The target is a DUF1993 domain-containing protein from Gammaproteobacteria, possibly a single domain of it: MSSYDQVVTGFSRSLQNLAVVLNKADQHARANKYEMAALLDARLYPDMFPCKRQIQLATDFAKGSAGRLAGVEIPTWEDTENTCEELHARLKKAMAFLATLQPEQFADAATRAFEIKTPVGVFNFTGSTFVLQWAVPNFYFHVTTAYNVLRHNGVPIGKLDFLGNL

Our starting binder is a nanobody: EVQLVESGGGLVQAGGSLRLSCAASGFTFGIDPMYWYRQAPGKEREWVAAISSSGSTKYADSVKGRFTISRDNSKNTVYLQMNSLKPEDTAVYYCNVEIDYYGLSERAYWGQGTQVTVSS

Predicted structure:
């Protein structure tokens, strides 16, 4: 399985599924006569991130991972979304960016070396170790956490919504 | 160790102004979004304002046009300028940062809060 299949095809599919989950959350809030902001600002615990931030980070890991492996310039997006409509726009923008990438841009990605600089250290990867240890785990961490914040708060979603159409 | 220390709260008459400050330390300032929240007695904590790493701002509808969030990266400080204050703005105001360390963390930090009381 190529890195393109994982970080472009796989992530795009998961972001589309997350958009459906987000729409179900909005429908749930409307049906129960409370503000969607209550779901978007909800956290599993006070020192964890709210649902809206989990969605932002999911898009950041999709965009950033695919862009690094493809060797293209990675756009910078502001973390300012506060509404369901704004988060849908961000999901759409992330999928549109992934759609600009071509499989041949990933042909030598597995052996390409690069580093991730963080405030707590510098981490060195090949494309293969980056996908396995960093990109895929981080992306699904945030997608799953966004799902779980919504599910925990009573949104009527299940595993098939997360998996999408099989 | 991440620390956020709010200051500038106090008692003010309706229509007045206050400027809150949040002094930050223990992390790389300016790369993570920062927020102001507030909690009135007997109510849930609610989001008030956000500022992104590039300085883009957003506000809750209840404060839009009256409150301004800003940042001074040279002082590691976030501000909330509160104008045209109303009694319903009475709350404890909290500074918040959400640090992801570029994929190594998922941790939010809160200050101790500063009390704002708006008398009618």
């Amino acid at each position: 399985m190529s890195s393109y299949d994982q970080v472009v095809t796989g992530f795009s599919r998961s972001l589309q599924n997350l958009a459906v989950v987000l729409n179900k959350a909005d429908q749930h809030a409307r049906a129960n006569k409370y503000e969607m902001a209550a779901l978007l600002d909800a956290r599993l615990y006070p020192d964890m991130f709210p649902c809206k931030r989990q969605i932002q980070l999911a898009t950041d890991f999709a965009k950033g991972s695919a862009g690094r492996l493809a060797g293209v310039e990675i756009p910078t997006w502001e973390d300012t979304e506060n509404t369901c409509e704004e988060l849908h726009a961000r999901l759409k923008k992330a999928m549109a960016f992934l759609a600009t990438l071509q499989p041949e841009q990933f042909a030598d990605a597995a052996t390409r070396a690069f580093e991730i600089k963080t405030p707590v250290g510098v981490f060195n990867f090949t494309g293969s170790t980056f996908v396995l240890q960093w990109a895929v785990p981080n992306f699904y961490f945030h997608v799953t956490t966004a799902y779980n914040v919504l599910r925990h708060n009573g949104v009527p979603i299940g595993k098939l919504d997360f998996l999408g159409n099989l | 160790e991440v620390q956020l220390v709010e200051s500038g709260g106090g008692l003010v008459q309706a229509g007045g102004s206050l400027r809150l400050s949040c002094a930050a330390s223990g992390f790389t300032f300016g790369i993570d979004p920062m927020y102001w929240y507030r909690q009135a007695p007997g109510k849930e904590r609610e989001w008030v304002a956000a500022i992104s790493s590039s300085g883009s701002t957003k506000y809750a509808d209840s404060v839009k046009g009256r409150f301004t969030i800003s940042r001074d990266n040279s002082k590691n400080t976030v501000y909330l300028q509160m104008n045209s204050l109303k009694p319903e703005d009475t709350a404890v105001y909290y500074c918040n940062v959400e640090i992801d360390y570029y994929g190594l963390s998922e941790r939010a930090y809160w200050g101790q809060g500063t009390q704002v009381t708006v008398s009618s």

We number residues sequentially along each chain, without an antibody numbering scheme. Every structure and binding outcome here is computed; nothing is measured.

Let's look at the site. The binder's CDR3 lies across target loop residues Asp47 and Phe49, helical residues including Arg53 and Asn138, and a hydrophobic patch around Val120, Phe123 and Trp134. CDR2 meets the target loop carrying Glu78 and Thr80, while the framework reaches the target's Arg43 and Asn82. Each round edits the best design so far, which we call the parent sequence.

## Round 1

We begin with S52A/G103A. In CDR2, the binder's Ser52 hydrogen bonds to the target's Glu78. In CDR3, Gly103 uses its backbone to hydrogen bond to the target's Asn138.

Against the parent sequence, the prediction comes out far worse, and we discard both edits. No reliable pose emerges. Alanine removes the serine's hydroxyl and adds a methyl group where the glycine approaches a target helix. Either could matter, and this pair cannot tell us which.

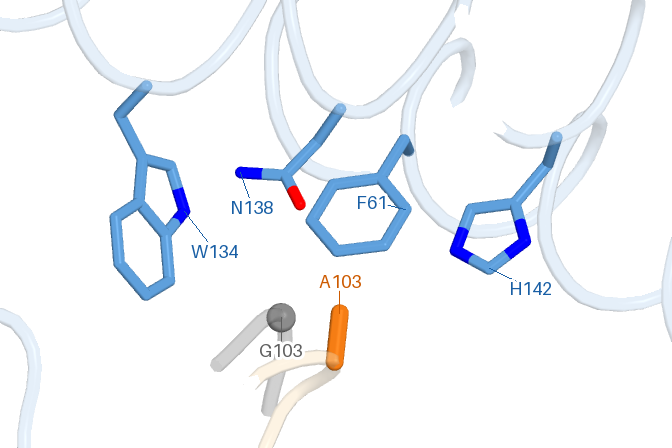
G103A near the target's Phe61, Trp134, Asn138 and His142, with the old residue in gray, the new in orange and target residues in blue. Each close-up shows one of several predicted models, with close polar atoms joined by dashes; some don't hold up in repeat predictions, and the text doesn't count them.

## Round 2

Next is Y101I, in CDR3. The tyrosine rests against the target's Pro119 and Val120.

The modeled complex suggests that Y101I tightens binding, so it joins the parent sequence. The isoleucine itself only grazes Val120. The larger change is next door, where the binder's Tyr102 leaves the target's Thr118 and Pro119, settles against Phe61 and Ile116, and hydrogen bonds to Arg68. The binder's Glu106 also loses touch with the target's Met48. Perhaps the smaller side chain helps by letting its neighbor find a better seat.

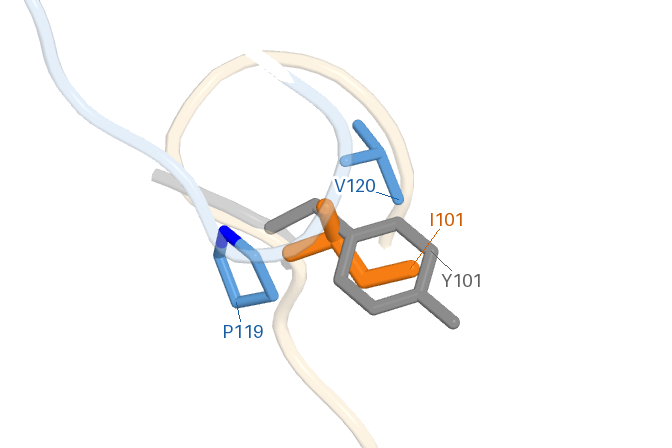
Y101I beside the target's Pro119 and Val120.

## Round 3

Now consider S54V/Y102G. Ser54, in CDR2, hydrogen bonds to the target's Glu78. Tyr102 lies against the target's Phe61, Ile116 and Trp134 and bonds to Arg68.

Relative to the parent sequence, this pair makes a much poorer predicted binder, and we drop it. The complex has no dependable pose. Valine cannot replace the serine's hydrogen bond, and glycine gives up an entire aromatic ring, so both are plausible causes.

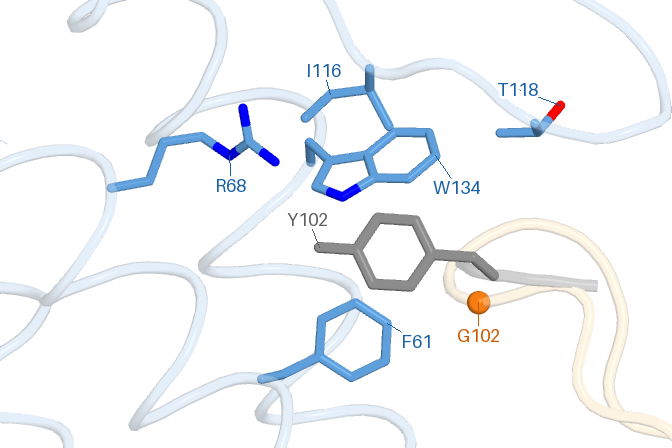
Y102G among the target's Phe61, Arg68, Ile116, Thr118 and Trp134.

## Round 4

S52V/S53K changes adjacent CDR2 residues. By now Ser52 only brushes the target's Glu78, and Ser53 has no lasting contact with the target.

The predicted effect on binding is favorable, and both edits go forward. Val52 packs against the target's Thr80, while Lys53 makes no stable contact either. Trading an underused hydroxyl for nonpolar packing is a reasonable explanation, although the lysine might contribute through long-range attraction to this acidic loop.

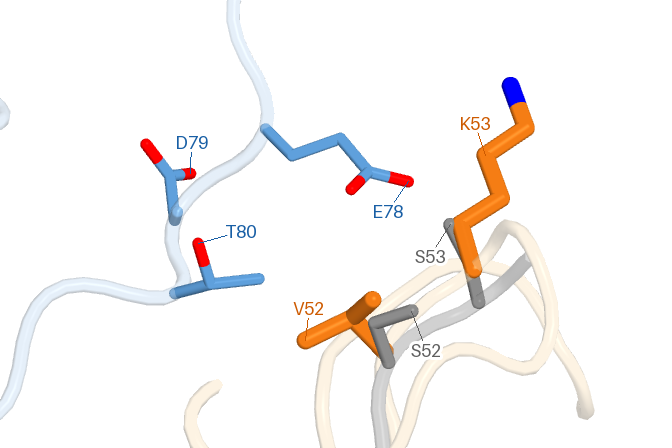
S52V/S53K by the target's Glu78, Asp79 and Thr80.

## Round 5

We turn to R107Y, in CDR3. The arginine lies against the target's Asp47 and forms a salt bridge with it.

Compared with the parent sequence, the prediction is about the same, and we keep the arginine. Tyrosine loses the salt bridge but still packs against Asp47. That suggests covering this part of the target loop may matter more than pairing with its charge.

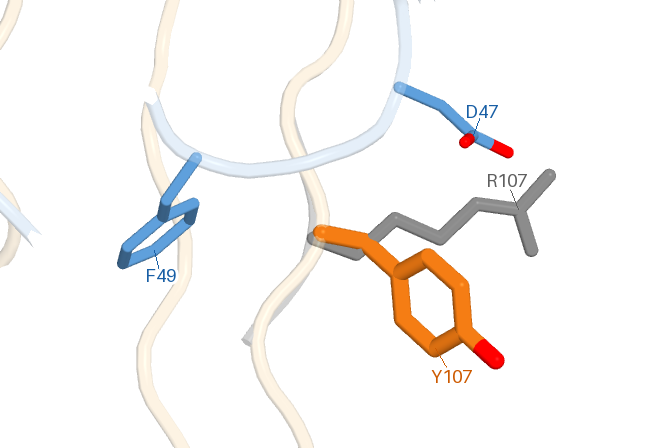
R107Y next to the target's Asp47 and Phe49.

## Round 6

Here we have V52N/D100S. Val52 touches the target's Thr80, and Asp100, in CDR3, sits against the target's Phe49.

The model suggests that this pair greatly loosens binding, so the parent sequence stands. Asn52 hydrogen bonds to Glu78, Ser100 still touches Phe49, and the binder's Ile101 reaches the target's Pro119. But the binder's Gly103 loses its bond to Asn138, Glu98 its packing on Arg53, and Glu106 its packing on His142. CDR3 appears to sit less well, though we cannot assign that to either edit.

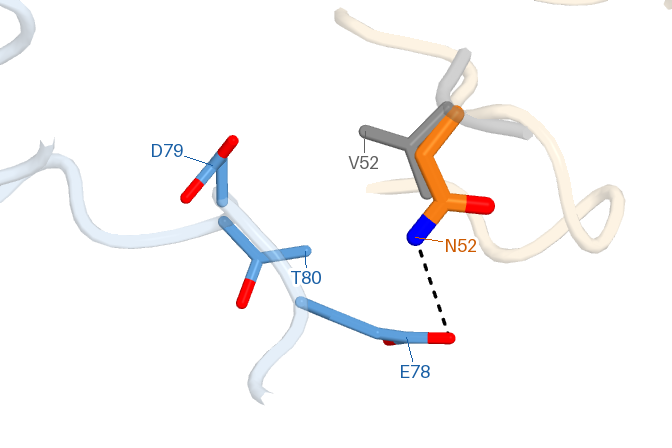
V52N alongside the target's Glu78, Asp79 and Thr80.

## Round 7

S54Y/R107H alters both the serine bonded to the target's Glu78 and the arginine paired with its Asp47.

Relative to the parent sequence, we get a far weaker predicted binder and keep neither edit. Tyr54 packs against the target's Thr76 and Glu78 and bonds to Glu78 through its backbone. His107 makes only glancing contact with Asp47 and Phe49. Since tyrosine at 107 manages without a salt bridge, histidine's thinner packing is one suspect. The bulky ring at 54 is another.

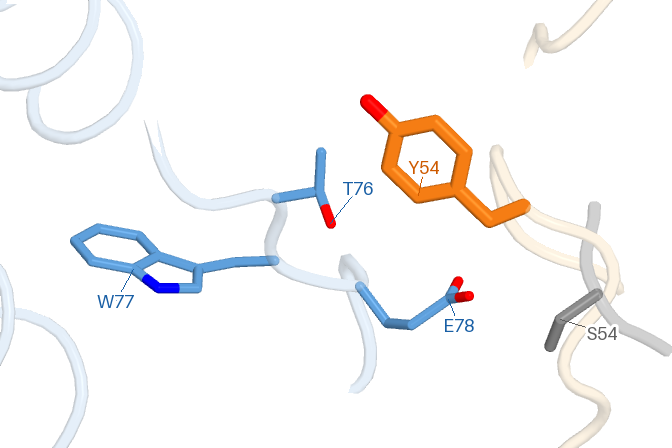
S54Y with the target's Thr76, Trp77 and Glu78.

## Round 8

D100W is a single edit, replacing the aspartate that rests on the target's Phe49.

Its computed effect on binding is strongly unfavorable, and we set it aside. The tryptophan packs against both Phe49 and Leu57, so the contacts alone do not explain the loss. Possibly a large, rigid ring is awkward so close to the target's charged Arg53.

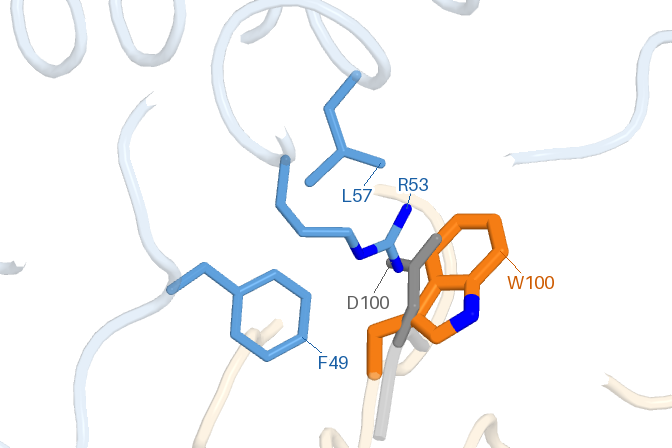
D100W near the target's Phe49, Arg53 and Leu57.

## Round 9

Next comes P33E/R107Y. Pro33, in CDR1, lightly touches the target's Arg53, and Arg107 has its salt bridge to Asp47.

Set beside the parent sequence, the variant is predicted to be far worse, and it goes no further. It has no trustworthy pose. Because R107Y alone is roughly neutral on this same parent, suspicion falls on P33E, by itself or in combination. A glutamate might seem a natural partner for Arg53, but the proline may be needed to shape CDR1.

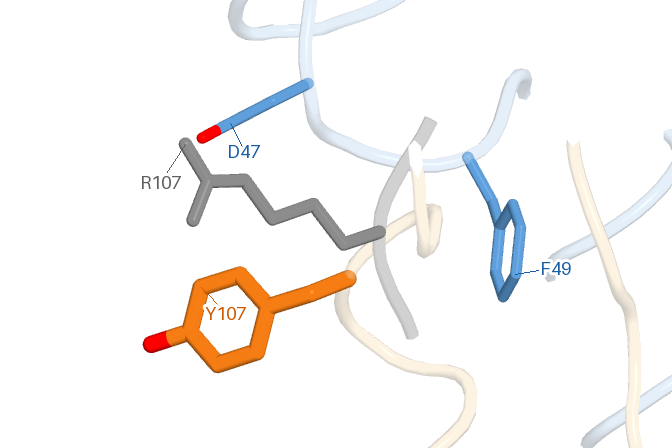
R107Y by the target's Asp47 and Phe49.

## Round 10

S56A/I99Y changes residues with only faint contacts: Ser56, in CDR2, with the target's Glu78, and Ile99, in CDR3, with its Phe49.

The modeling points to much looser binding, so we leave both behind. No convincing pose is found, and such light contacts do not explain why. Tyrosine may disturb the base of CDR3, but the edits are not tested separately.

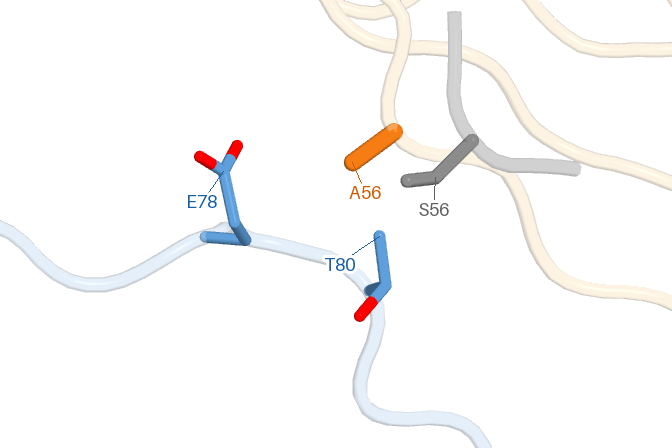
S56A close to the target's Glu78 and Thr80.

## Round 11

Now take V52I/D100R. Val52 packs on the target's Thr80, and Asp100 on its Phe49.

Relative to the parent sequence, the pair makes a better predicted binder and becomes our new parent. Ile52 packs against Glu78. Arg100 keeps the Phe49 contact and forms a salt bridge with the target's Asp79, despite lying near the like-charged Arg53. Elsewhere, the binder's Tyr35 gains a hydrogen bond to Arg53, and Tyr102 bonds to the backbone of the target's Asp60 while leaving Trp134.

Arginine seems well suited here, with a flexible stem for the phenyl ring and a charged tip for the acid. Still, the credit belongs to the pair.

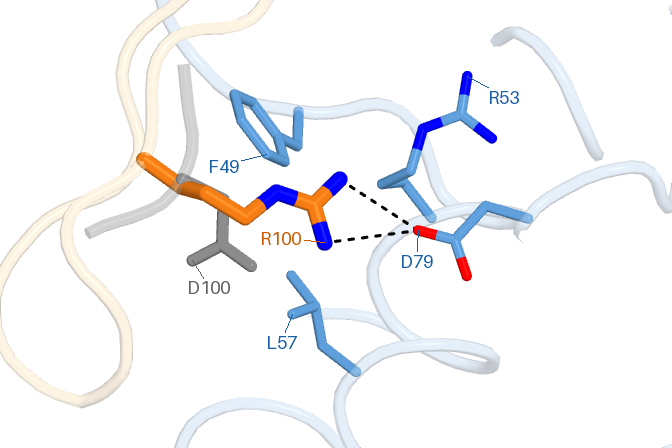
D100R among the target's Phe49, Arg53, Leu57 and Asp79.

## Round 12

With Y35E/R100W, we change Tyr35, the CDR1 residue that packs on and hydrogen bonds to the target's Arg53, and Arg100, which spans Phe49 and Asp79.

The predicted effect is heavily unfavorable, and the parent sequence stays. Glu35 finds no steady partner, and Trp100 keeps Phe49 without the salt bridge. The binder's Ile52 and Ser54 both lose Glu78, and Tyr102 returns from Asp60 to Trp134. A new bond from the binder's Lys58 to the target's Thr80 backbone apparently cannot compensate. Tryptophan at 100 again accompanies a poor result, though losing Tyr35 may also count.

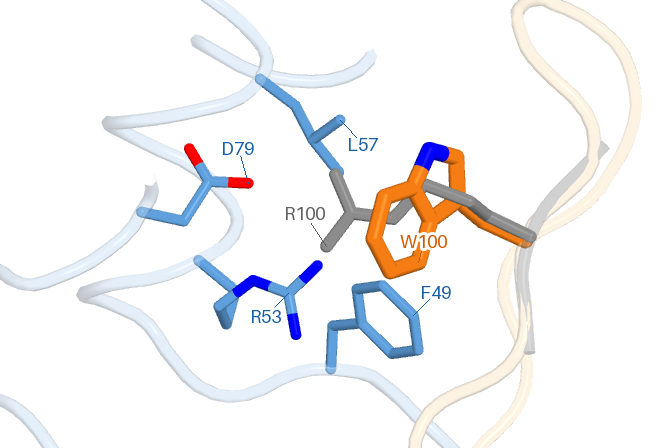
R100W with the target's Phe49, Arg53, Leu57 and Asp79.

## Round 13

Y102F/G103R edits neighbors in CDR3. Tyr102 packs on the target's Phe61 and bonds to the Asp60 backbone, while Gly103 bonds to Asn138.

Against the parent sequence, the prediction is much worse, and we adopt neither. The model cannot place the binder reliably. Phenylalanine keeps the ring but lacks the hydroxyl. Replacing glycine with arginine seems the more disruptive change, although this pair does not prove it.

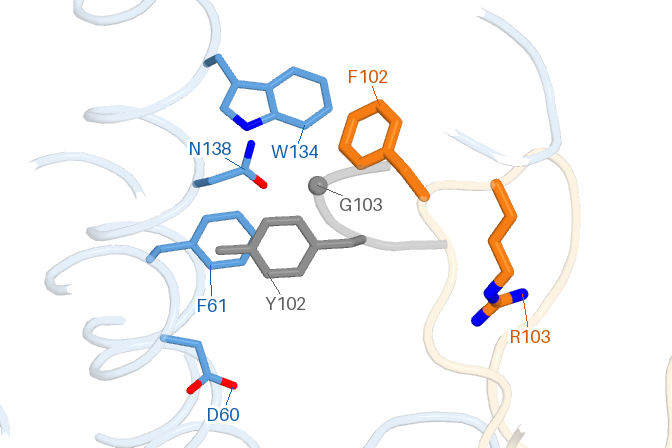
Y102F/G103R laid onto the parent's pose, with the target's Asp60, Phe61, Trp134 and Asn138.

## Round 14

R107G removes the side chain that covers the target's Asp47 and pairs with its charge.

The model suggests sharply weaker binding, so arginine remains. No pose is predicted with confidence. Recall that tyrosine is tolerated here, which makes lost charge an unlikely full explanation. Glycine also gives up the packing and may make the loop too flexible.

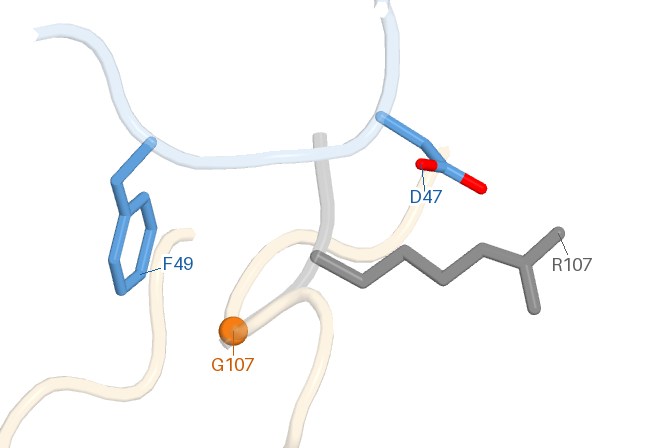
R107G beside the target's Asp47 and Phe49.

## Round 15

G103D changes only the glycine whose backbone bonds to the target's Asn138.

Relative to the parent sequence, it makes a far poorer predicted binder, and we retain glycine. Again there is no reliable pose, as with the pairs containing alanine or arginine here. The simplest inference is that this position has little room for a side chain, or needs a backbone shape that glycine adopts easily.

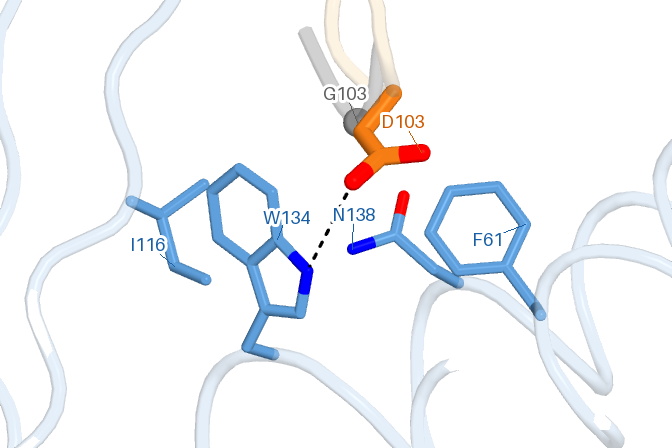
G103D near the target's Phe61, Ile116, Trp134 and Asn138.

## What this target wants

The best design is the one from round 11, carrying S52I/S53K/D100R/Y101I: EVQLVESGGGLVQAGGSLRLSCAASGFTFGIDPMYWYRQAPGKEREWVAAIIKSGSTKYADSVKGRFTISRDNSKNTVYLQMNSLKPEDTAVYYCNVEIRIYGLSERAYWGQGTQVTVSS

Its predicted binding is far better than that of the start, and its interface is modeled with confidence.

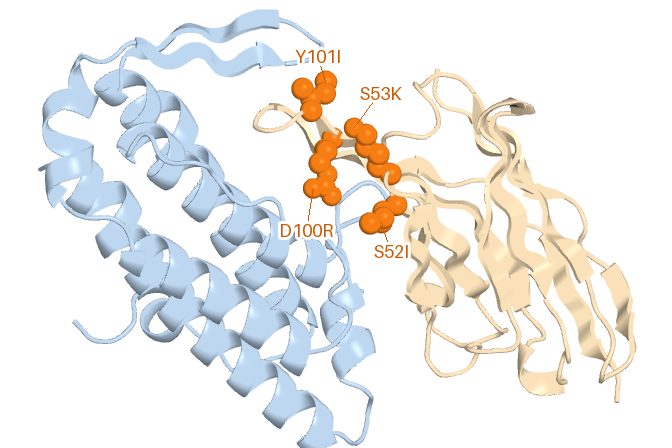
The final complex, with the target in pale blue, the binder in pale orange and side chains that differ from the start as orange spheres.

So what do the predictions favor? In CDR3, they favor glycine at 103 against the target's Asn138, and a large side chain at 107, arginine or tyrosine, covering Asp47. Isoleucine beats tyrosine at 101. With less certainty, since these edits come in pairs, they favor tyrosine at 102 by Phe61 and arginine at 100 between Phe49 and Asp79.

In CDR2, the preferred designs offer the target's Glu78 loop a branched nonpolar residue at 52 and a serine hydroxyl at 54. In CDR1, they keep Pro33 and Tyr35 near Arg53.

Other contacts carry the modeled interface but remain untested. These include the binder's Glu98 with Arg43 and Arg53, Lys58 with Glu86, Leu104 in the hydrophobic patch, Glu106 on Phe49, Ala108 with Asp47, and the framework's Tyr37, Trp47 and Trp110.

The predictions argue against aspartate, and probably any side chain, at 103, against glycine at 107, and against tryptophan at 100. They also caution against adding glutamate to CDR1 simply because a target arginine is nearby.